Shaping a minibinder against cyclic pyranopterin monophosphate synthase

The starting design is an 81-residue minibinder that sits on cyclic pyranopterin monophosphate synthase in two ways. Its second strand pairs with an exposed strand of the target, while its first helix lies against a target helix.

Target sequence: MSKLSHIDKGNRPTMVDVSHKKATDRTAHARTLVEFPADVASRFSGGDIETAKGPVFVTAIIAGVMAAKRTHELIPFCHPLGLDNCNITIELDEKKRVVIDCHCKVHHRTGVEMEALTGASVAALTVYDMCKALSHEITISQTRLISKTGGKHEYHDDSA

Starting design: MSSKEELLEKVKDVLIKKLPEEAKSGRFDPPDLVARVTIDGNKISLNLEVVDPNSEVVVDEDTEALLVIRNGDIEEVVVVR

Here is the predicted structure of the unmutated complex.
């Protein structure tokens, strides 16, 4: 604001002045929950959940990471991004809820919040699919952005 | 065998069996990738990194297993104890 008033003496904004469009290191963190009926959840002992299809968490992590990379194939207005990093963690919390966290990083002019949301969501769908023989009342809930950095507007959900 | 070692064996088994299928499905286009697995208590993390074809792949202190994927195939599997 004050800098603008001092620079307009024969110095118009140029392509250099659009530095806000430079590629920067950008991150995003998304979270989602998968909840089971209490009678099913009570059988979980911590660690991964094992089913006839295999270990649930490891499989869901792989599916989510792959999906985050391919977000542009699913979300029509998302551009292809070369992700520098995608990290998904899955754990049981004290209430036996499956907590899925997806962190994405890129060096680019656009953010990666959609990639983080996609990764978390597909991991959740994979948990659902592998566990659906246990119950039809599994819910996927509270899919949300926790934080993003490196863009013009940063965001952090302090309640997370 | 400790509970950590049991979890690591399950992780290795899934990665060895499943990850090449996902790469062959055409979802892994170049560039080359490194998949790193870390285990911290009951948390399992899979980190997917893009690697330069000429870069050395580094194994850090937190890496429990590492899969190097080049040209759509797993070329290297490292398990750290």
């Amino acid at each position: 604001m004050s800098k603008l008033s001092h620079i307009d003496k024969g110095n118009r904004p140029t392509m250099v002045d659009v530095s806000h469009k430079k590629a920067t290191d950008r991150t995003a963190h998304a979270r989602t929950l998968v909840e089971f009926p209490a009678d099913v959840a009570s059988r979980f002992s911590g660690g991964d959940i094992e089913t006839a299809k295999g270990p649930v968490f490891v499989t869901a992590i792989i599916a989510g990471v792959m999906a985050a990379k391919r977000t542009h194939e699913l979300i029509p207005f998302c551009h292809p991004l070369g992700l520098d990093n995608c990290n998904i963690t899955i754990e049981l919390d004290e209430k036996k809820r499956v907590v899925i966290d997806c962190h994405c990083k890129v060096h680019h002019r656009t953010g990666v919040e959609m990639e983080a949301l996609t990764g978390a969501s597909v991991a959740a769908l994979t948990v659902y699919d592998m566990c659906k023989a246990l119950s039809h009342e599994i819910t996927i809930s509270q899919t949300r952005l926790i934080s993003k950095t490196g863009g013009k507007h940063e965001y952090h959900d302090d309640s997370a | 065998m400790s509970s950590k070692e049991e979890l690591l064996e399950k992780v290795k088994d899934v990665l060895i069996k499943k990850l090449p299928e996902e790469a062959k499905s055409g979802r892994f286009d170049p560039p080359d990738l490194v998949a790193r697995v870390t285990i911290d208590g009951n948390k399992i993390s899979l980190n997917l990194e893009v690697v330069d074809p000429n870069s050395e792949v580094v194994v850090d202190e937190d890496t429990e297993a590492l899969l190097v994927i080049r040209n759509g195939d797993i070329e290297e599997v490292v398990v750290v104890r």

Along the paired strands, binder Leu46 and Leu48 form backbone hydrogen bonds with target Ile88 and Cys86. On the helical side, binder Val11, Val14, Leu15 and Glu22 cover target Val58, Ile62 and Met66, and binder Lys10 forms a salt bridge with target Glu50.

All structures here are computed, and each outcome is inferred from how a prediction model scores the interface, not from measurement. Every candidate is a set of binder substitutions made on the baseline, the best design so far.

The first candidate, N47I, is predicted to destabilize the complex. Asn47, on the binder's pairing strand, hydrogen-bonds to target Asn85; with isoleucine there, the model finds no reliable binding arrangement. Although isoleucine generally suits strands, its side chain cannot hydrogen-bond, which suggests that a polar partner matters here.

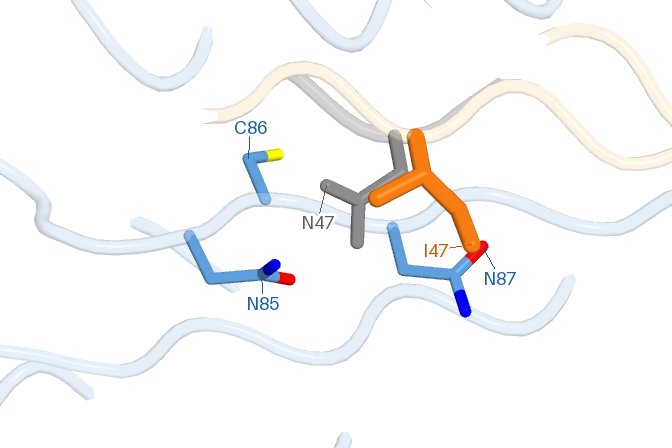
N47I beside target Asn85, Cys86 and Asn87, with the old side chain in gray, the new one in orange and target residues in blue. Throughout, dashed lines are the polar contacts of just the one model drawn; the discussion ignores those that don't recur across predictions.

L7Q, V11M, L19W and S45Y together are inferior by the score, and the binder's placement becomes uncertain. In the baseline, Leu7 grazes target Asp48, Val11 rests on target Val58, Ser45 lies against target Thr89, and Leu19 has no lasting contact. Three of the replacements add bulk, so crowding is plausible, but no single cause can be identified.

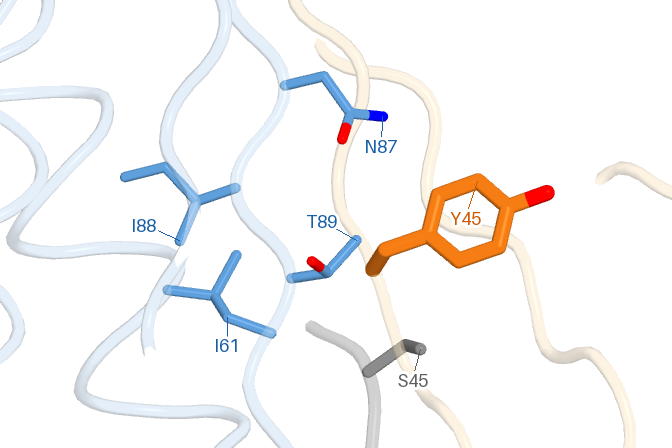
S45Y near target Asn87, Ile88 and Thr89.

Combining L15M, F28L, R36S and S45T is predicted to stabilize the complex. Thr45 keeps serine's contact with target Thr89 and adds a hydrogen bond to it, while binder Asn47 gains one to target Asn87. Met15 loosens its hold on target Ile62, Leu28 leaves target Met66, and position 36 makes no steady contact either way. Threonine, which offers both a hydroxyl and a preference for strands, is a likely contributor, though it is not tested alone. All four substitutions enter the baseline.

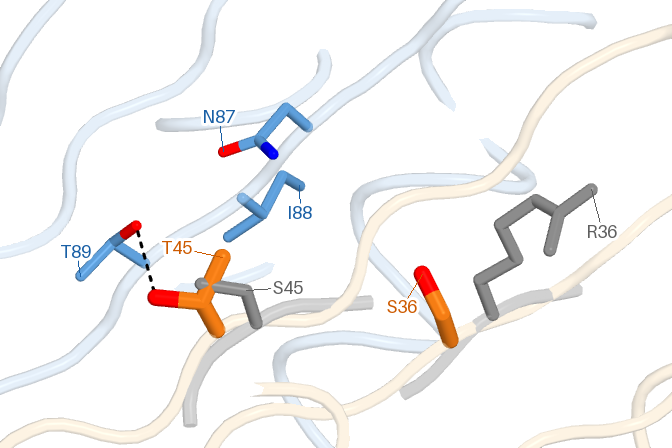
S45T and R36S, with target Asn87, Ile88 and Thr89.

With L19M, E22N, I44M and V50I, the design is far inferior by the score and has no dependable docked structure. Each position had a role: Leu19 touched target Ile62 and Met66, Glu22 formed a salt bridge with target Arg70, and Ile44 and Val50 paired with the target strand. Losing the charge, or exchanging the branched Ile44 for flexible methionine beside target Phe57 and Ile61, could be responsible. The baseline stands.

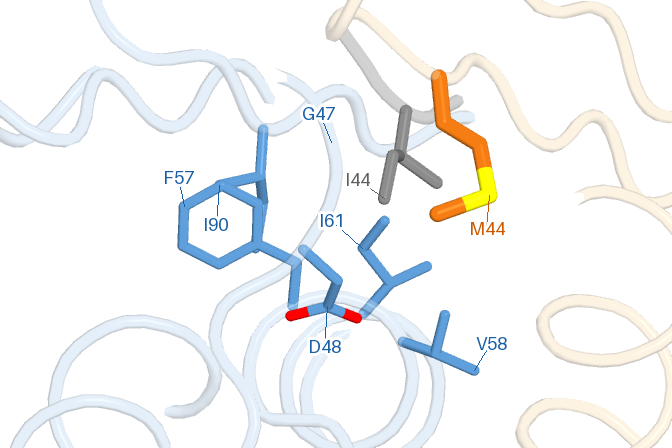
I44M laid onto the earlier design's pose, near target Asp48, Phe57, Ile61 and Ile90.

The pair V14L and D52E is predicted to stabilize the complex greatly. In the binder helix, Val14 touched target Pro55, Val58 and Ile62; the longer leucine keeps the latter two and trades Pro55 for Thr59. Binder Leu7 also settles onto target Pro55 and Val58. Since loop position 52 makes no steady contact before or after, a better fit of leucine on this largely nonpolar surface is the likelier explanation. Both are carried forward.

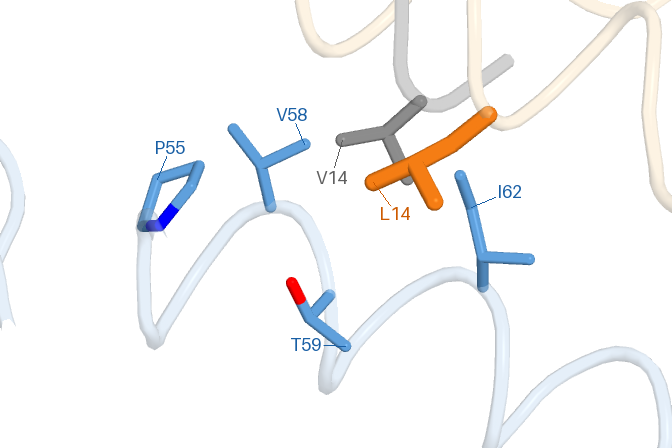
V14L among target Pro55, Val58, Thr59 and Ile62.

A candidate bearing K10Q, S25A, K43E and L48R is predicted to destabilize the complex severely. Gln10 forfeits the salt bridge to target Glu50, Glu43 puts a negative charge near target Glu91, and Arg48 puts a positive one near target Lys69. Ala25 loses a faint contact with target Arg70, and binder Glu22 loses its salt bridge to that residue. The pattern points to mismatched charges, and none of these substitutions is kept.

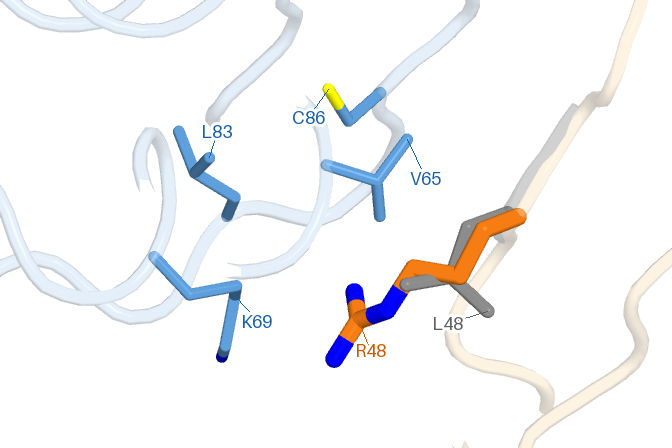
L48R near target Val65, Lys69 and Cys86.

L14F, E22Q, L46V and N47K give a design far inferior by the score, for which no convincing complex emerges. Phenylalanine may crowd the space Leu14 filled, and glutamine lacks the charge that paired with target Arg70. Valine has less reach than Leu46 toward target Ile61, Ile62 and Val65, while lysine replaces the amide bonded to target Asn85 and Asn87. Any of these might account for the loss.

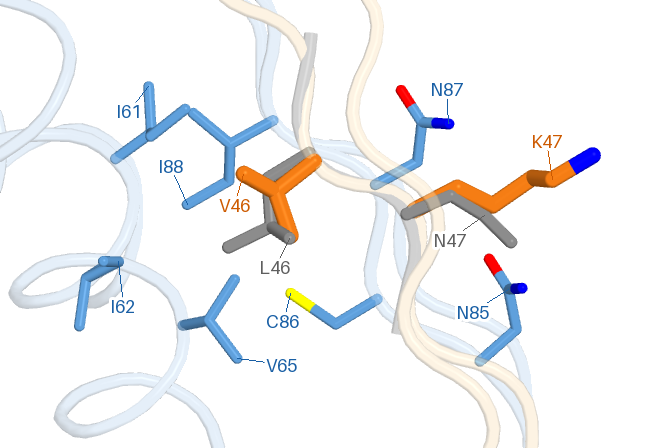
L46V and N47K laid onto the earlier design's pose, with target Ile61, Ile62, Val65, Asn85 and Asn87.

I16V leaves the score essentially unchanged. Neither side chain at this helix position makes steady contact with the target, so removing one carbon has little to act on. The baseline retains isoleucine.

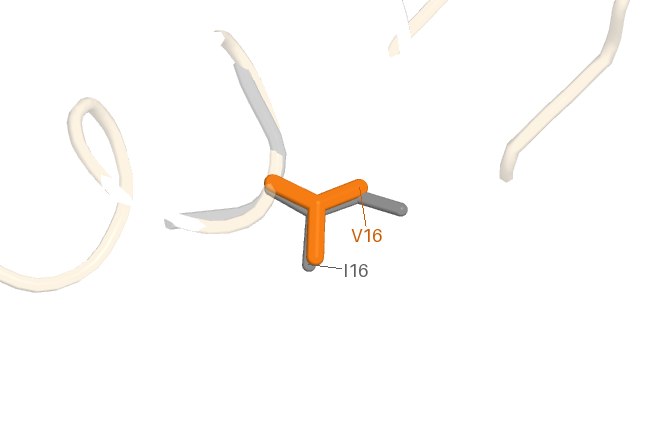
I16V, with no target residue close enough to be drawn.

The set K10N, E22Y, K43A and N47T is predicted to weaken the complex. Asn10 and Tyr22 preserve the packing at their positions but give up the salt bridges to target Glu50 and Arg70. Ala43 no longer reaches target Thr89, and Thr47 touches target Asn87 without either of asparagine's hydrogen bonds. Binder Ser25 gains a bond to target Arg70, apparently too little to compensate.

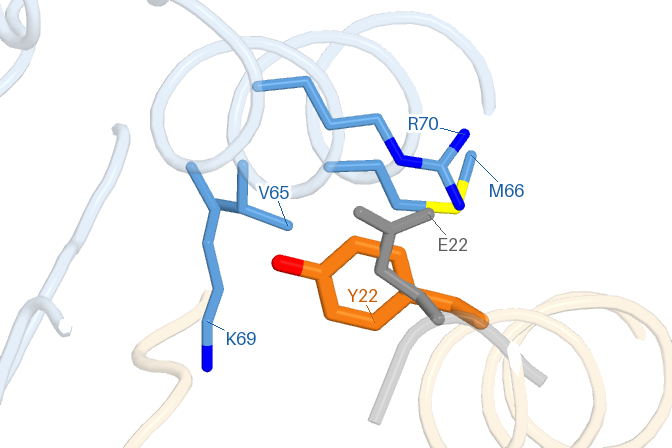
E22Y beside target Met66, Lys69 and Arg70.

E22K, N42L, I44D and L48Y are together far inferior by the score, leaving the binder without a trustworthy position. In the baseline arrangement, Lys22 would face the positive target Lys69 and Arg70, and Asp44 would bring a negative charge to target Asp48 and the nonpolar Phe57. Leucine cannot reproduce Asn42's side-chain bond to the backbone of target Leu92, and tyrosine may be too large beside target Val65. Their separate effects are unknown.

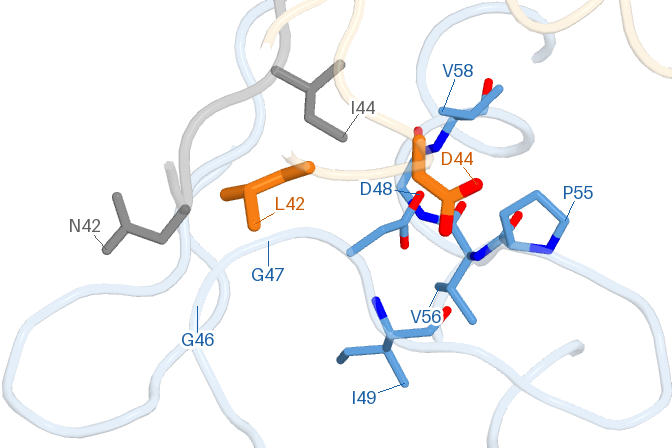
I44D and N42L laid onto the earlier design's pose, near target Gly46, Asp48 and Phe57.

Introducing S3E, K18H, R27K and V79I is predicted to stabilize the complex. Only position 18 steadily touches the target, and histidine lies on target Ile62 and Met66 just as lysine did. A mostly uncharged ring may suit that nonpolar patch, but the contacts do not explain the gain. This candidate becomes the baseline.

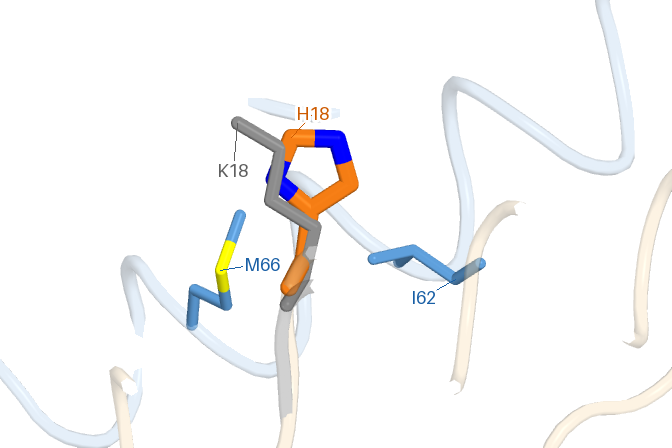
K18H against target Ile62 and Met66.

The score is about the same with E3K, H18F, L48M and V78K. Phe18 still covers target Ile62 and Met66, and Met48 keeps both the contact with target Val65 and the backbone bond to target Cys86. Positions 3 and 78 remain off the interface, while binder Leu14 slips from target Thr59 and Ile62. The substitutions appear tolerated as a group but are not adopted.

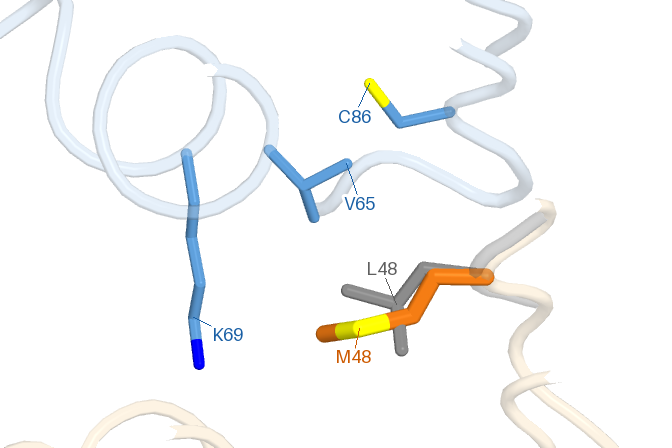
L48M near target Val65, Lys69 and Cys86.

N42T with L48I likewise has no clear effect on predicted stability. Thr42, in the loop before the pairing strand, keeps a side-chain bond to the backbone of target Leu92, while its own backbone bond moves from Leu92 to target Gly46. Ile48 holds leucine's contacts and adds a backbone bond to target Asn85. Similar chemistry seems to do similar work, and the baseline stays.

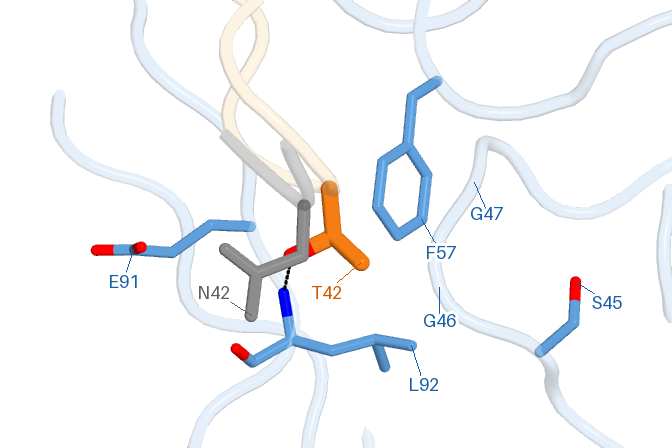
N42T beside target Gly46, Glu91 and Leu92.

L14S, H18F, N42S and N47L produce a candidate that is inferior by the score. The small, polar Ser14 only brushes the surface leucine covered, and Phe18 contacts target Ile62 but not Met66. Ser42 keeps a hydrogen bond to target Leu92 but no longer packs against it. Leu47 touches target Asn85 and Asn87 without bonding to either. Since Phe18 was tolerated earlier, positions 14 and 47 are the stronger suspects.

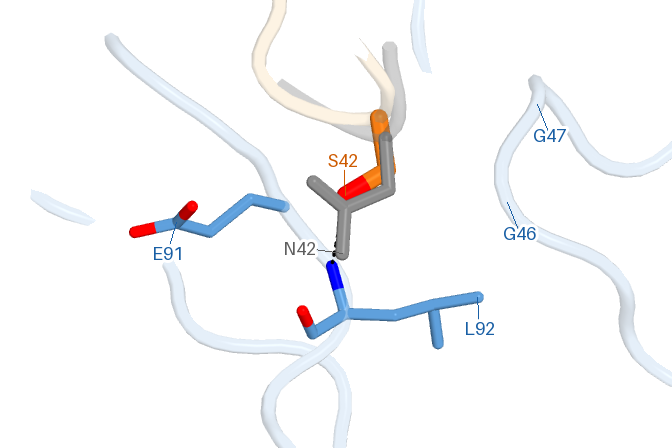
N42S near target Gly46, Gly47 and Leu92.

The combination D13A, H18R, S25L and L48F is predicted to destabilize the complex substantially. Ala13 stays off the interface, Arg18 keeps histidine's contacts, and Leu25 now rests on target Arg70. Phe48 retains target Val65 and the strand pairing, but neighboring binder Leu46 loses target Ile62 and Val65. The larger ring may displace that packing, although restoring a positive charge at position 18 could also contribute.

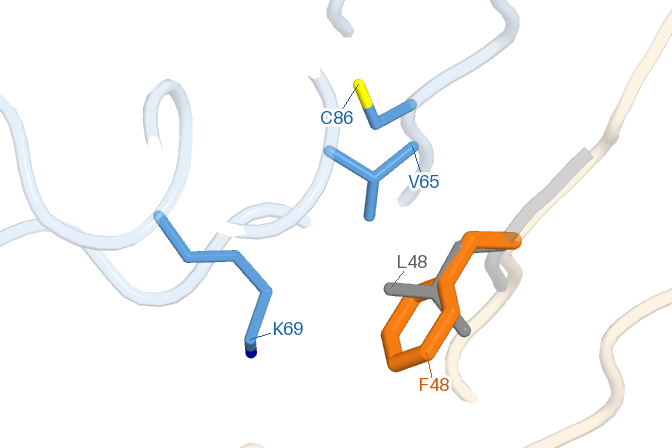
L48F beside target Val65, Lys69 and Cys86.

L7Y is superior by the score. Near the start of the binder helix, Leu7 touched target Asp48, Pro55 and Val58. Tyrosine gives up Val58, keeps the other two and adds a hydrogen bond to Asp48, while nearby packing shifts, with binder Leu14 moving toward target Pro55. As the only substitution, it earns the credit, probably because a ring tipped with a hydroxyl suits a proline next to an acidic side chain. It is retained.

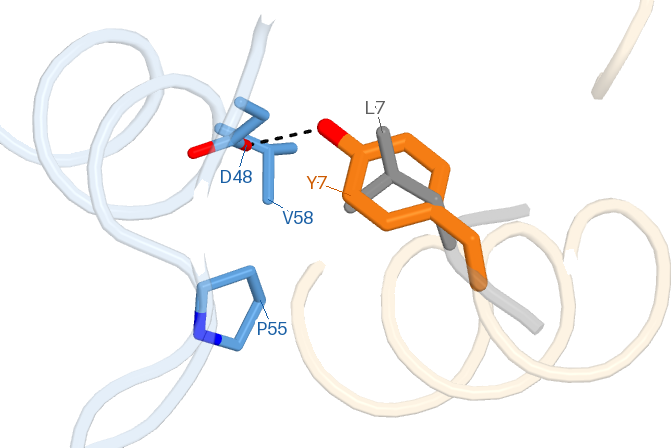
L7Y with target Asp48, Pro55 and Val58.

The best design overall carries S3E, L7Y, V14L, L15M, K18H, R27K, F28L, R36S, S45T, D52E and V79I. It is far superior to the start by the score, and its interface is predicted with confidence.

Final design: MSEKEEYLEKVKDLMIKHLPEEAKSGKLDPPDLVASVTIDGNKITLNLEVVEPNSEVVVDEDTEALLVIRNGDIEEVVIVR

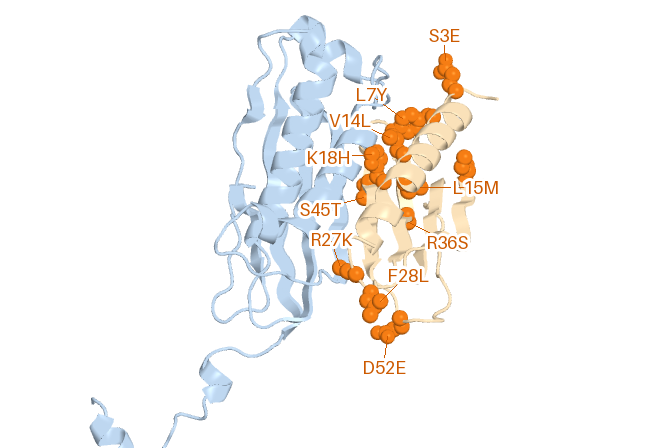
The whole final complex, with the target in pale blue, the binder in pale orange and side chains that differ from the start as orange spheres.

For this target, the predictions favor a binder strand whose backbone at positions 44, 46, 48 and 50 pairs with target Ile90, Ile88, Cys86 and Asp84. They prefer medium-sized nonpolar side chains toward target Phe57, Ile61 and Val65: Ile44, Leu46, and leucine, isoleucine or methionine at 48. On the strand's other face they favor hydrogen bonding, from Thr45 to target Thr89 and from Asn47 to target Asn85 and Asn87, with asparagine or threonine at 42 to meet target Leu92.

Along the binder helix, they favor Tyr7 at target Asp48 and Pro55, Val11 and Leu14 over the surface around target Val58, and histidine or perhaps phenylalanine at 18 over target Ile62 and Met66. Charges are best kept complementary, with Lys10 opposite target Glu50 and Glu22 opposite target Arg70. The predictions argue against losing those salt bridges, removing the amide at 47, placing acids at 43 or 44, putting arginine or an aromatic ring at 48, and using serine or phenylalanine at 14. Most of these preferences come from grouped substitutions; the gain from Tyr7 and the cost of Ile47 are the ones shown in isolation.